# Sequence changes in an antibody Fv against a PaaI family thioesterase

The target is a PaaI family thioesterase from Gammaproteobacteria.

Target sequence: MKDLKEKMKKFLGSKPEFLSILGFEDFSFDEEKNTYSCVFNPTTALTHSNGTIVQGGFVAGMLDSAMSQFILNIHEFKVNPLTLDLDVKYLMSCRPGKLEVHAKILKMGKSIAFTSAEMYQEGNLIARASSTSKLITFR

Starting Fv, numbered sequentially along each of its heavy (VH) and light (VL) chains: VH: QVQLQQPGAELVKPGASVKLSCKASGYTNTYYTFNWVKQRPGQGLEWIGNVYTFIDLPNYNEKFKNKATLTVDTSSSTAYMQLSSLTSDDSAFYYCVRSSFLKGKYWGQGTLVTVSA VL: EIVMTQAAPSVPVTPGESVSISCRSSKSLLFYFGIILLNWFLQRPGQSPQLLIYRISRRASGVPDRFSGSGSETAFTLRTSRVEAEDVGVYYCMQTATPQSTFGSGTKLELK

A model of the two together, with the target as the first chain:
Amino acid sequence: MKDLKEKMKKFLGSKPEFLSILGFEDFSFDEEKNTYSCVFNPTTALTHSNGTIVQGGFVAGMLDSAMSQFILNIHEFKVNPLTLDLDVKYLMSCRPGKLEVHAKILKMGKSIAFTSAEMYQEGNLIARASSTSKLITFR
Amino acid sequence: QVQLQQPGAELVKPGASVKLSCKASGYTNTYYTFNWVKQRPGQGLEWIGNVYTFIDLPNYNEKFKNKATLTVDTSSSTAYMQLSSLTSDDSAFYYCVRSSFLKGKYWGQGTLVTVSA
Amino acid sequence: EIVMTQAAPSVPVTPGESVSISCRSSKSLLFYFGIILLNWFLQRPGQSPQLLIYRISRRASGVPDRFSGSGSETAFTLRTSRVEAEDVGVYYCMQTATPQSTFGSGTKLELK
Repeated sequence: MKDLKEKMKKFLGSKPEFLSILGFEDFSFDEEKNTYSCVFNPTTALTHSNGTIVQGGFVAGMLDSAMSQFILNIHEFKVNPLTLDLDVKYLMSCRPGKLEVHAKILKMGKSIAFTSAEMYQEGNLIARASSTSKLITFR
Repeated sequence: QVQLQQPGAELVKPGASVKLSCKASGYTNTYYTFNWVKQRPGQGLEWIGNVYTFIDLPNYNEKFKNKATLTVDTSSSTAYMQLSSLTSDDSAFYYCVRSSFLKGKYWGQGTLVTVSA
Repeated sequence: EIVMTQAAPSVPVTPGESVSISCRSSKSLLFYFGIILLNWFLQRPGQSPQLLIYRISRRASGVPDRFSGSGSETAFTLRTSRVEAEDVGVYYCMQTATPQSTFGSGTKLELK
């Protein structure tokens, strides 16, 4: 078996395929507002059979991903979040096309983190979420 | 806005130890890493190690793990690096660097350590 | 350990020229989310290093847009167009893809 460094590089050096499926494009961090933002561009492949509305499970996936990404980035990838629960309020239909998710940390404990996220499409709040994550230290 | 304050110089004898400080001021988030960087006069930059304030565990460059000891006092936002068993090879500028999101954005002015008999 | 190589120790320049500085890593700097963790710093004479570029191509706040970065997983280029006198100094690449970060050896940009 290869040593731990090579295992870690292989694990950390890949982009998860699910992010590509969700249409993840970019992220940014606003230090002043302490807000982590992701850009997604879901395609029609993520829609219900009617072809116009993104399925709610993928909306939940984008929200969860943004909150988890914030935890990973703020800890410089030394801490891995494992989602324990995810609460999503679906306020408007999500359509294929560009959207933004803005994540915040509500509380960062030593073992548990609480986060929230809001999804905007064309300036409208279309969903919001909260999540609890277990914090696992890499190594 | 974030500022890192380091003493300007330390004059020390061979074989002694020195403890360098780096005090952070200005508002930022509370989850950051203090890095330490060595630069001998006229030479390049060497990463020594870091301490992540959330976990309070250091990472060291293998070259420095028996030379440097990195600590942080979160209540005073002050990072420390102790250099032990000083020799002339330890004469250098030592920078503290505060990083967030894996970028070394804020640098102190450095402390010049001079090891002289 | 990842070794960062900057093959050119210095590059002479005349103000107004465009210049490129190269850096290579001994291993891939590809990291989680498909990002590549390569930063560029400028150290002007008598000053602390200043972050110019992070994640290969992202300019740090306050850095002029004449600076740009590009690269692959192991080969990287910093470019500055229309060099100004304030751009003189030593340029370092740095990887943060592993727990032990490493700097390149530096490339001095100096006036002809």

All structures and effects of sequence changes described here are computed predictions, not measurements.

## Round 1: light F31Y

Light F31Y is predicted to weaken binding, so the starting design remains the current lead. Either ring at this CDR-L1 position rests against target F77. Elsewhere, heavy Y31 and Y52 rearrange their contacts, but nothing clearly explains the cost of the added hydroxyl.

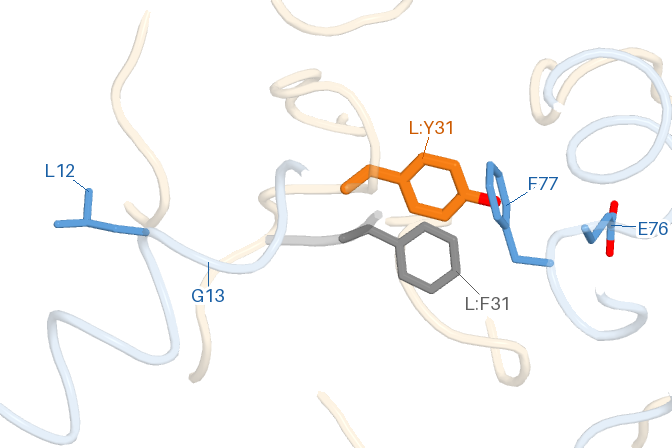
Light F31Y, with the old side chain gray, the new one orange, and target L12, G13, E76 and F77 blue. Here and below, any dashes link polar atoms that lie close in one sampled model; some don't hold up in repeat predictions, and the text doesn't count them.

## Round 2: heavy Y52L + heavy I55Q + light P99L

Heavy Y52L + heavy I55Q + light P99L is predicted to strengthen binding and becomes the current lead. In CDR-H2, heavy L52 gives up the tyrosine's hydrogen bonds but still touches target H75. Heavy I55 lay against target T137, whereas the glutamine hydrogen-bonds to target H75 and the G109 backbone.

In CDR-L3, light L99 reaches target L4, K5, M8 and K78, where proline had no lasting contact. The pose also shifts, and no single change can take the credit.

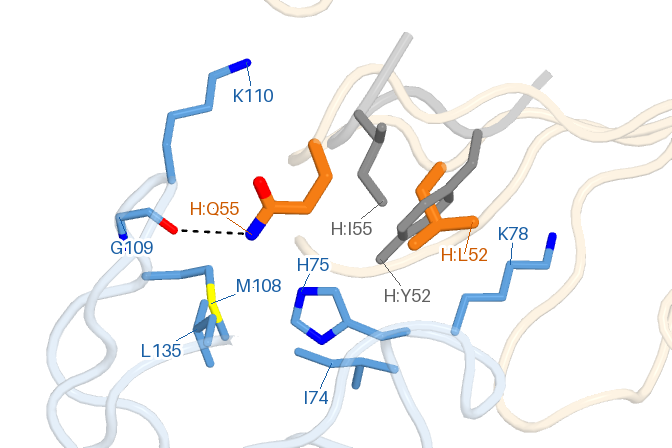
Heavy Y52L + heavy I55Q near target I74, H75, K78 and G109.

## Round 3: heavy F54P

Heavy F54P is predicted to be harmful and is dropped. In the current lead, this CDR-H2 phenylalanine covers target I74 and H75, while proline meets target M108 instead. Losing the ring's broad surface may matter, and proline could also constrain the loop.

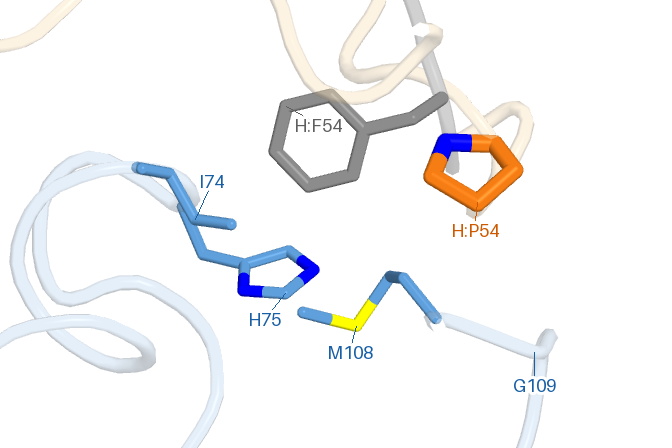
Heavy F54P beside target I74, H75 and M108.

## Round 4: heavy F101I

With heavy F101I, the design is predicted to bind better, and the change is carried forward. This CDR-H3 residue keeps target F29, N73 and I74 as neighbors but exchanges Y36 and F70 for F27. Light F33 also gains target L72. A compact, branched side chain may fit this largely hydrophobic patch more comfortably than a ring.

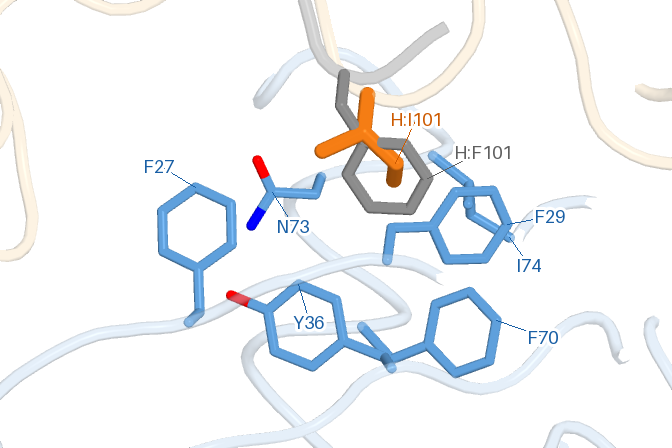
Heavy F101I among target F27, F29, Y36, F70, N73 and I74.

## Round 5: heavy Q55I

The reversion heavy Q55I is predicted to weaken binding, so glutamine stays. Isoleucine only grazes target H75 and cannot reproduce the hydrogen bonds to that residue and the target G109 backbone. Contact with target K110 goes too. This suggests that the amide is useful in its own right.

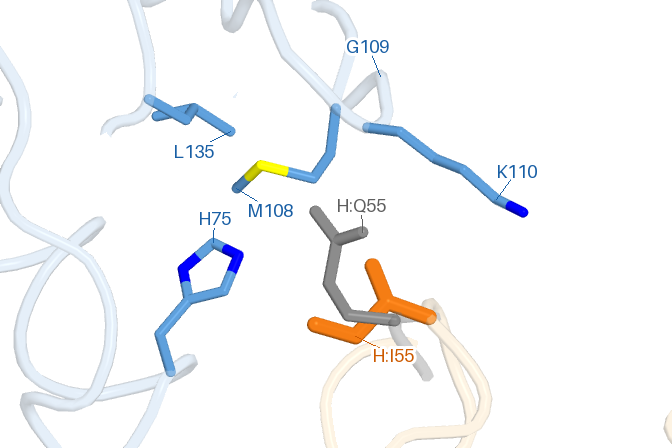
Heavy Q55I near target H75, G109 and K110.

## Round 6: heavy I101Q

The heavy I101Q variant is predicted to bind worse and is set aside. Glutamine retains target F29 but loses F27, N73 and I74. A flexible polar side chain is probably a poor match for the nonpolar surfaces that isoleucine covers.

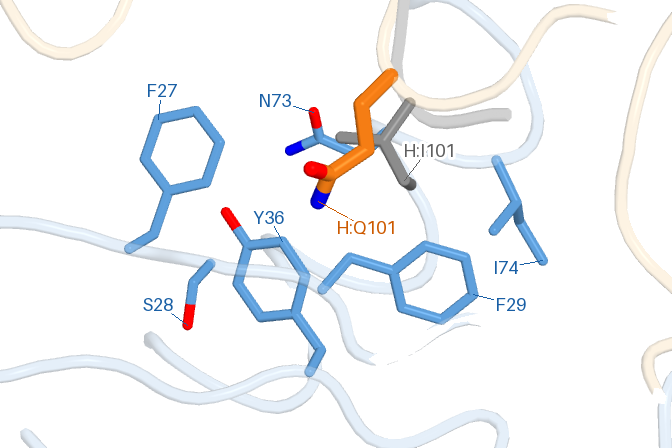
Heavy I101Q with target F27, F29, N73 and I74.

## Round 7: heavy S100W

Heavy S100W is predicted to be harmful and is not kept. The CDR-H3 serine only brushes target F29 and E31, while tryptophan spreads over F29, D30, E31 and F70. However, heavy L57 loses its backbone hydrogen bond to target K78, and heavy L102 leaves target F77. The bulky ring may gain local contact at the expense of fit elsewhere.

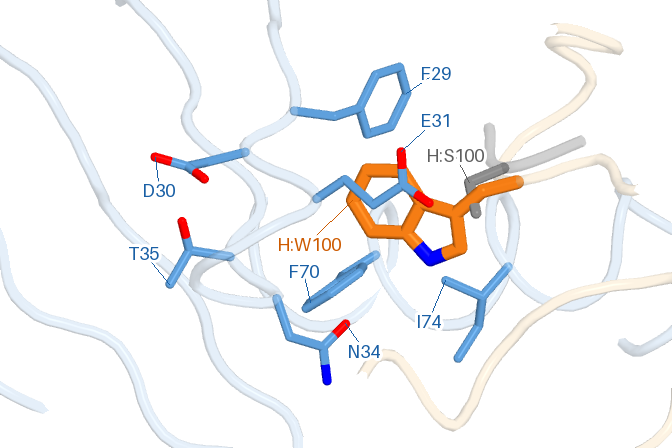
Heavy S100W beside target F29, D30, E31 and F70.

## Round 8: heavy Y31G + light F33L + light R58V

Heavy Y31G + light F33L + light R58V is predicted to weaken binding greatly, and the current lead stands. Glycine removes the CDR-H1 ring that lay across target I74, I105 and M108. Light L33 gains a backbone hydrogen bond with target S14 but no longer reaches L19, L72 or F77. Light V58 cannot form arginine's salt bridge to target D26. Any of these losses could contribute.

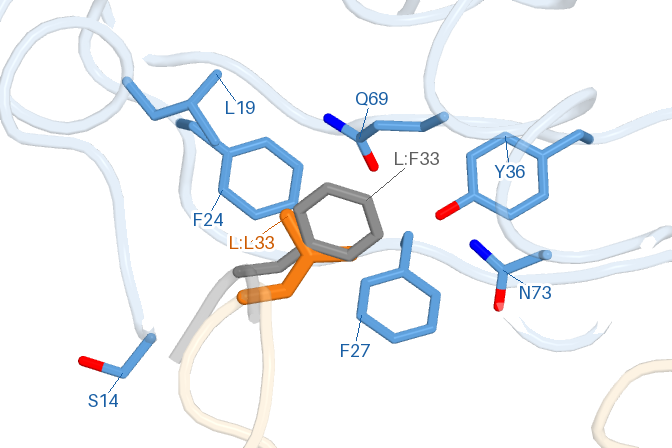
Light F33L among target S14, L19, F24, F27 and Q69.

## Round 9: heavy F54H + heavy L57Y + light I35W

The design carrying heavy F54H + heavy L57Y + light I35W is predicted to bind worse and is discarded. The more polar heavy H54 keeps target H75 but loses I74. Heavy Y57 still touches target K78, without the backbone hydrogen bond, and light W35 meets target F27 as isoleucine did. The larger rings thus find no new partners, though the individual effects cannot be separated.

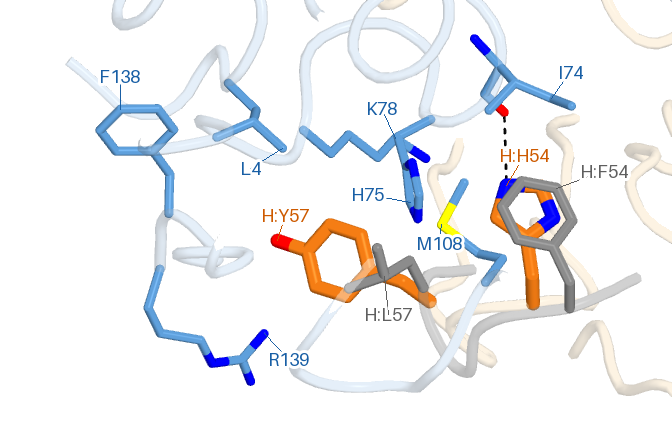
Heavy F54H + heavy L57Y near target I74, H75 and K78.

## Round 10: heavy F54V

Heavy F54V is predicted to be very harmful, so phenylalanine is retained. Like proline, valine leaves target I74 and H75 for M108. Heavy L102 also loses target E76 and F77. Valine may be too short to replace the ring, and the wider disturbance might explain why it fares worse than proline.

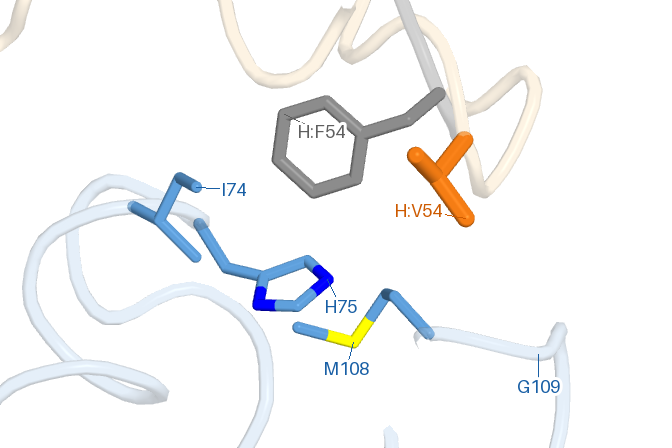
Heavy F54V beside target I74, H75 and M108.

## Round 11: light R55L

Light R55L is predicted to weaken binding and is rejected. This CDR-L2 arginine forms a salt bridge with target D26, hydrogen-bonds to the target F27 backbone and lies against that residue. Leucine preserves only the packing. Although heavy K103 gains a salt bridge to target E76, it apparently does not make up for the lost interactions.

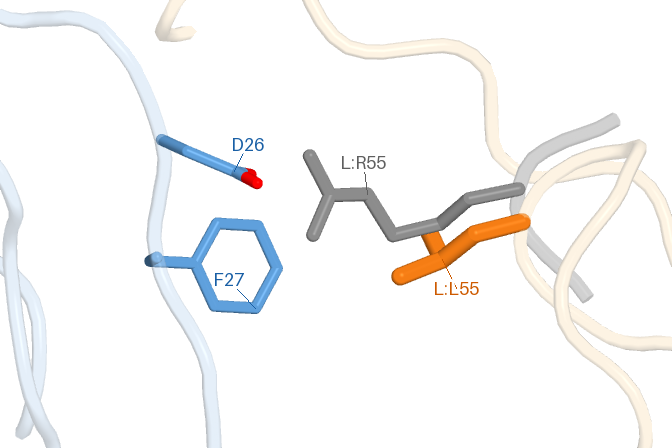
Light R55L with target D26 and F27.

## Round 12: heavy Y31I + heavy F54Q + light T98D

Heavy Y31I + heavy F54Q + light T98D is predicted to leave binding about the same, and the current lead is unchanged. Heavy I31 loses the tyrosine's contacts, heavy Q54 trades target I74 and H75 for M108, and light position 98 has no stable partner before or after.

Meanwhile, heavy Y32 takes up target I74, and heavy N29 reaches target N34 and hydrogen-bonds to the E31 backbone. These gains may compensate, so the rings at heavy 31 and 54 appear replaceable in some settings.

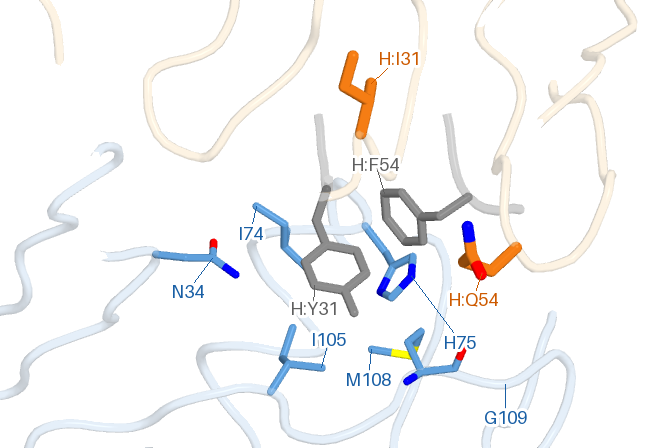
Heavy Y31I + heavy F54Q near target N34, I74, H75, I105 and M108.

## Round 13: heavy S100D

With heavy S100D, the design is predicted to bind much worse, and serine stays. Aspartate loses even the slight contact with target F29 and E31. The pose shifts, separating heavy Y31 from target M108 and heavy F54 from target H75. Repulsion from target E31 is a plausible cause. Together with the tryptophan result, this suggests a site suited to a small, uncharged residue.

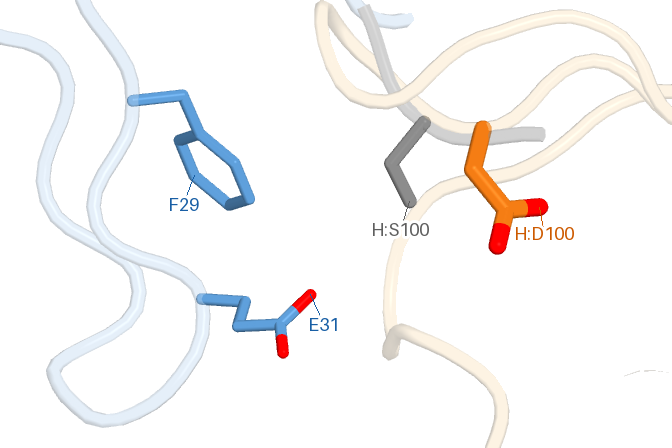
Heavy S100D near target F29 and E31.

## Round 14: heavy L52Y + heavy I101F + light L99P

Heavy L52Y + heavy I101F + light L99P, all returns to starting residues, is predicted to weaken binding sharply and is not adopted. Heavy Y52 adds contact with target E76 and a hydrogen bond to the H75 backbone. Heavy F101 swaps target F27 for Y36 and F70, and light P99 touches target K5 and K78 instead of L4.

Elsewhere, hydrogen bonds from heavy T33 to target E76 and heavy N50 to target K78 disappear. Heavy Q55 is still present, so it seems insufficient alone to sustain the earlier gains.

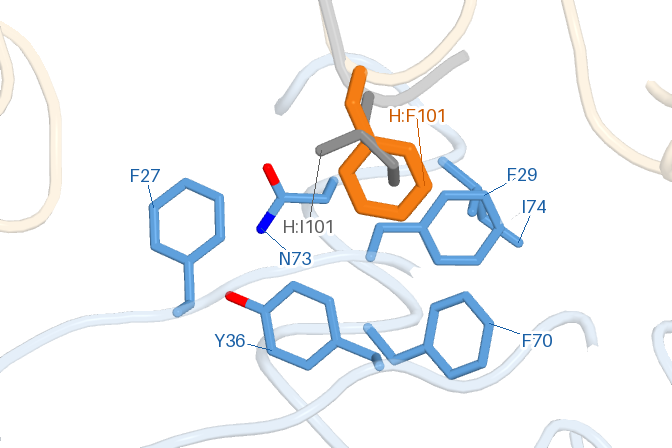
Heavy I101F among target F27, F29, Y36 and F70.

## Round 15: light I56Q

Light I56Q is predicted to be helpful and joins the current lead. Neither residue at this CDR-L2 position engages the target consistently, so the contacts do not explain the gain. An indirect effect on the loop bearing light R55 and R58 is possible.

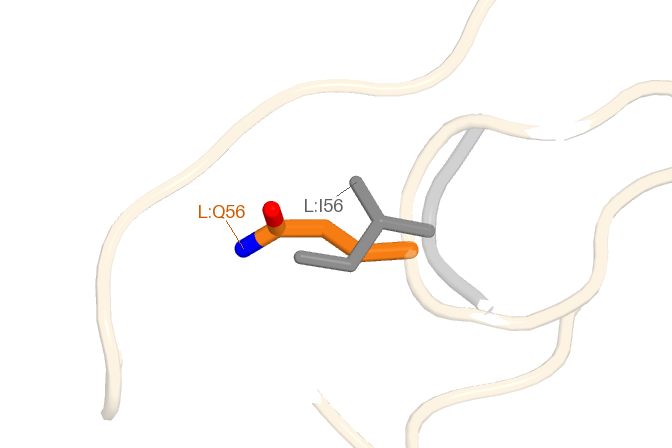
Light I56Q, with no target residue close enough to be drawn.

## Round 16: heavy Y31V

The heavy Y31V variant is predicted to bind far worse and is dropped. Valine keeps none of the tyrosine's contacts with target I74, I105 and M108. Heavy F54 also loses target H75, and heavy L57 releases target K78. Since isoleucine was tolerated alongside other changes in round 12, the cost of removing tyrosine probably depends on how the surrounding loops adjust.

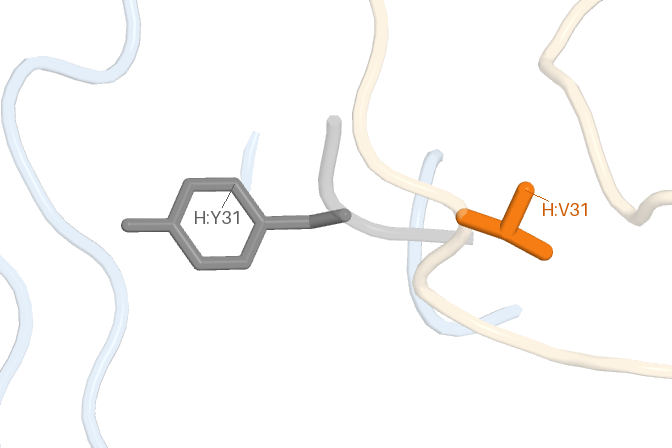
Heavy Y31V, with the old binder laid onto the new pose and no target residue near enough to be drawn.

## Round 17: heavy I101F

Heavy I101F, made alone, is predicted to weaken binding, so isoleucine remains. The ring again reaches target Y36 and F70 while giving up F27. This agrees with round 4 and suggests that shape, or contact with target F27, matters more here than a wider reach.

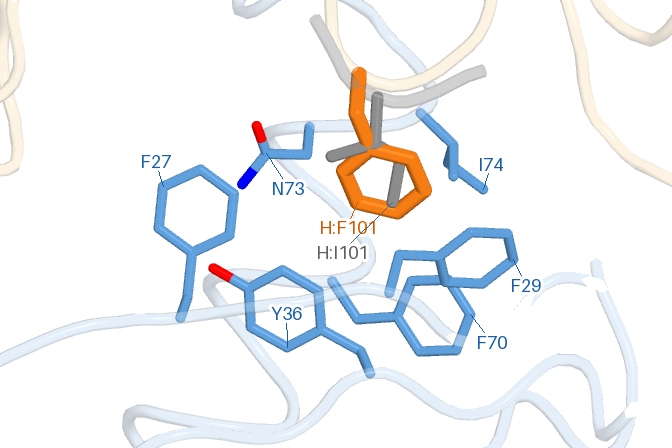
Heavy I101F with target F27, F29, Y36, F70, N73 and I74.

## The final design and what the predictions favor

The best design is the lead from round 15, which is predicted to bind far better than the start. It carries heavy Y52L + heavy I55Q + heavy F101I + light I56Q + light P99L.

Final sequence: VH: QVQLQQPGAELVKPGASVKLSCKASGYTNTYYTFNWVKQRPGQGLEWIGNVLTFQDLPNYNEKFKNKATLTVDTSSSTAYMQLSSLTSDDSAFYYCVRSSILKGKYWGQGTLVTVSA VL: EIVMTQAAPSVPVTPGESVSISCRSSKSLLFYFGIILLNWFLQRPGQSPQLLIYRQSRRASGVPDRFSGSGSETAFTLRTSRVEAEDVGVYYCMQTATLQSTFGSGTKLELK

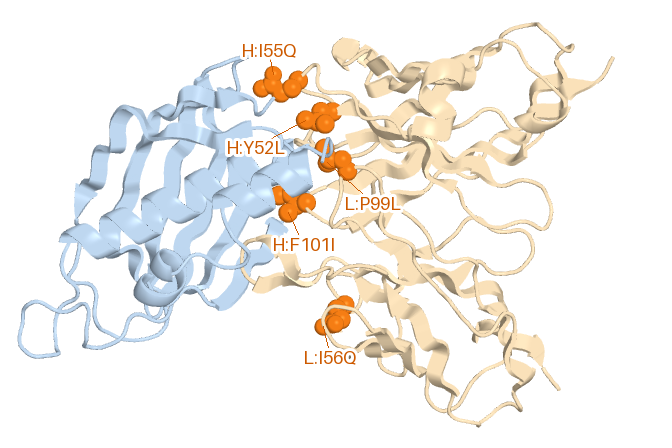
The final complex, with the target pale blue, the binder pale orange, and side chains that differ from the start as orange spheres.

The predictions favor hydrophobic cover over target F27, F29, I74 and their neighbors. Heavy 101 does best with isoleucine, while tyrosine at heavy 31 and phenylalanine at heavy 54 together span target I74, H75, I105 and M108. The aromatic run of light F31, Y32 and F33 gathers around target F77. Leucines at heavy 52 and light 99 meet target H75 and the target's N-terminal region respectively, though neither was tested alone.

The favored polar contacts come from glutamine at heavy 55, facing target H75 and the G109 backbone, and arginine at light 55, which joins light R58 at target D26. Glutamine is also preferred at light 56, for unclear reasons.

The predictions argue against bulk or negative charge at heavy 100, glutamine or phenylalanine at heavy 101, tyrosine at light 31, aliphatic replacements at position 55 of either chain, and removing the ring at heavy 31 or 54 on its own.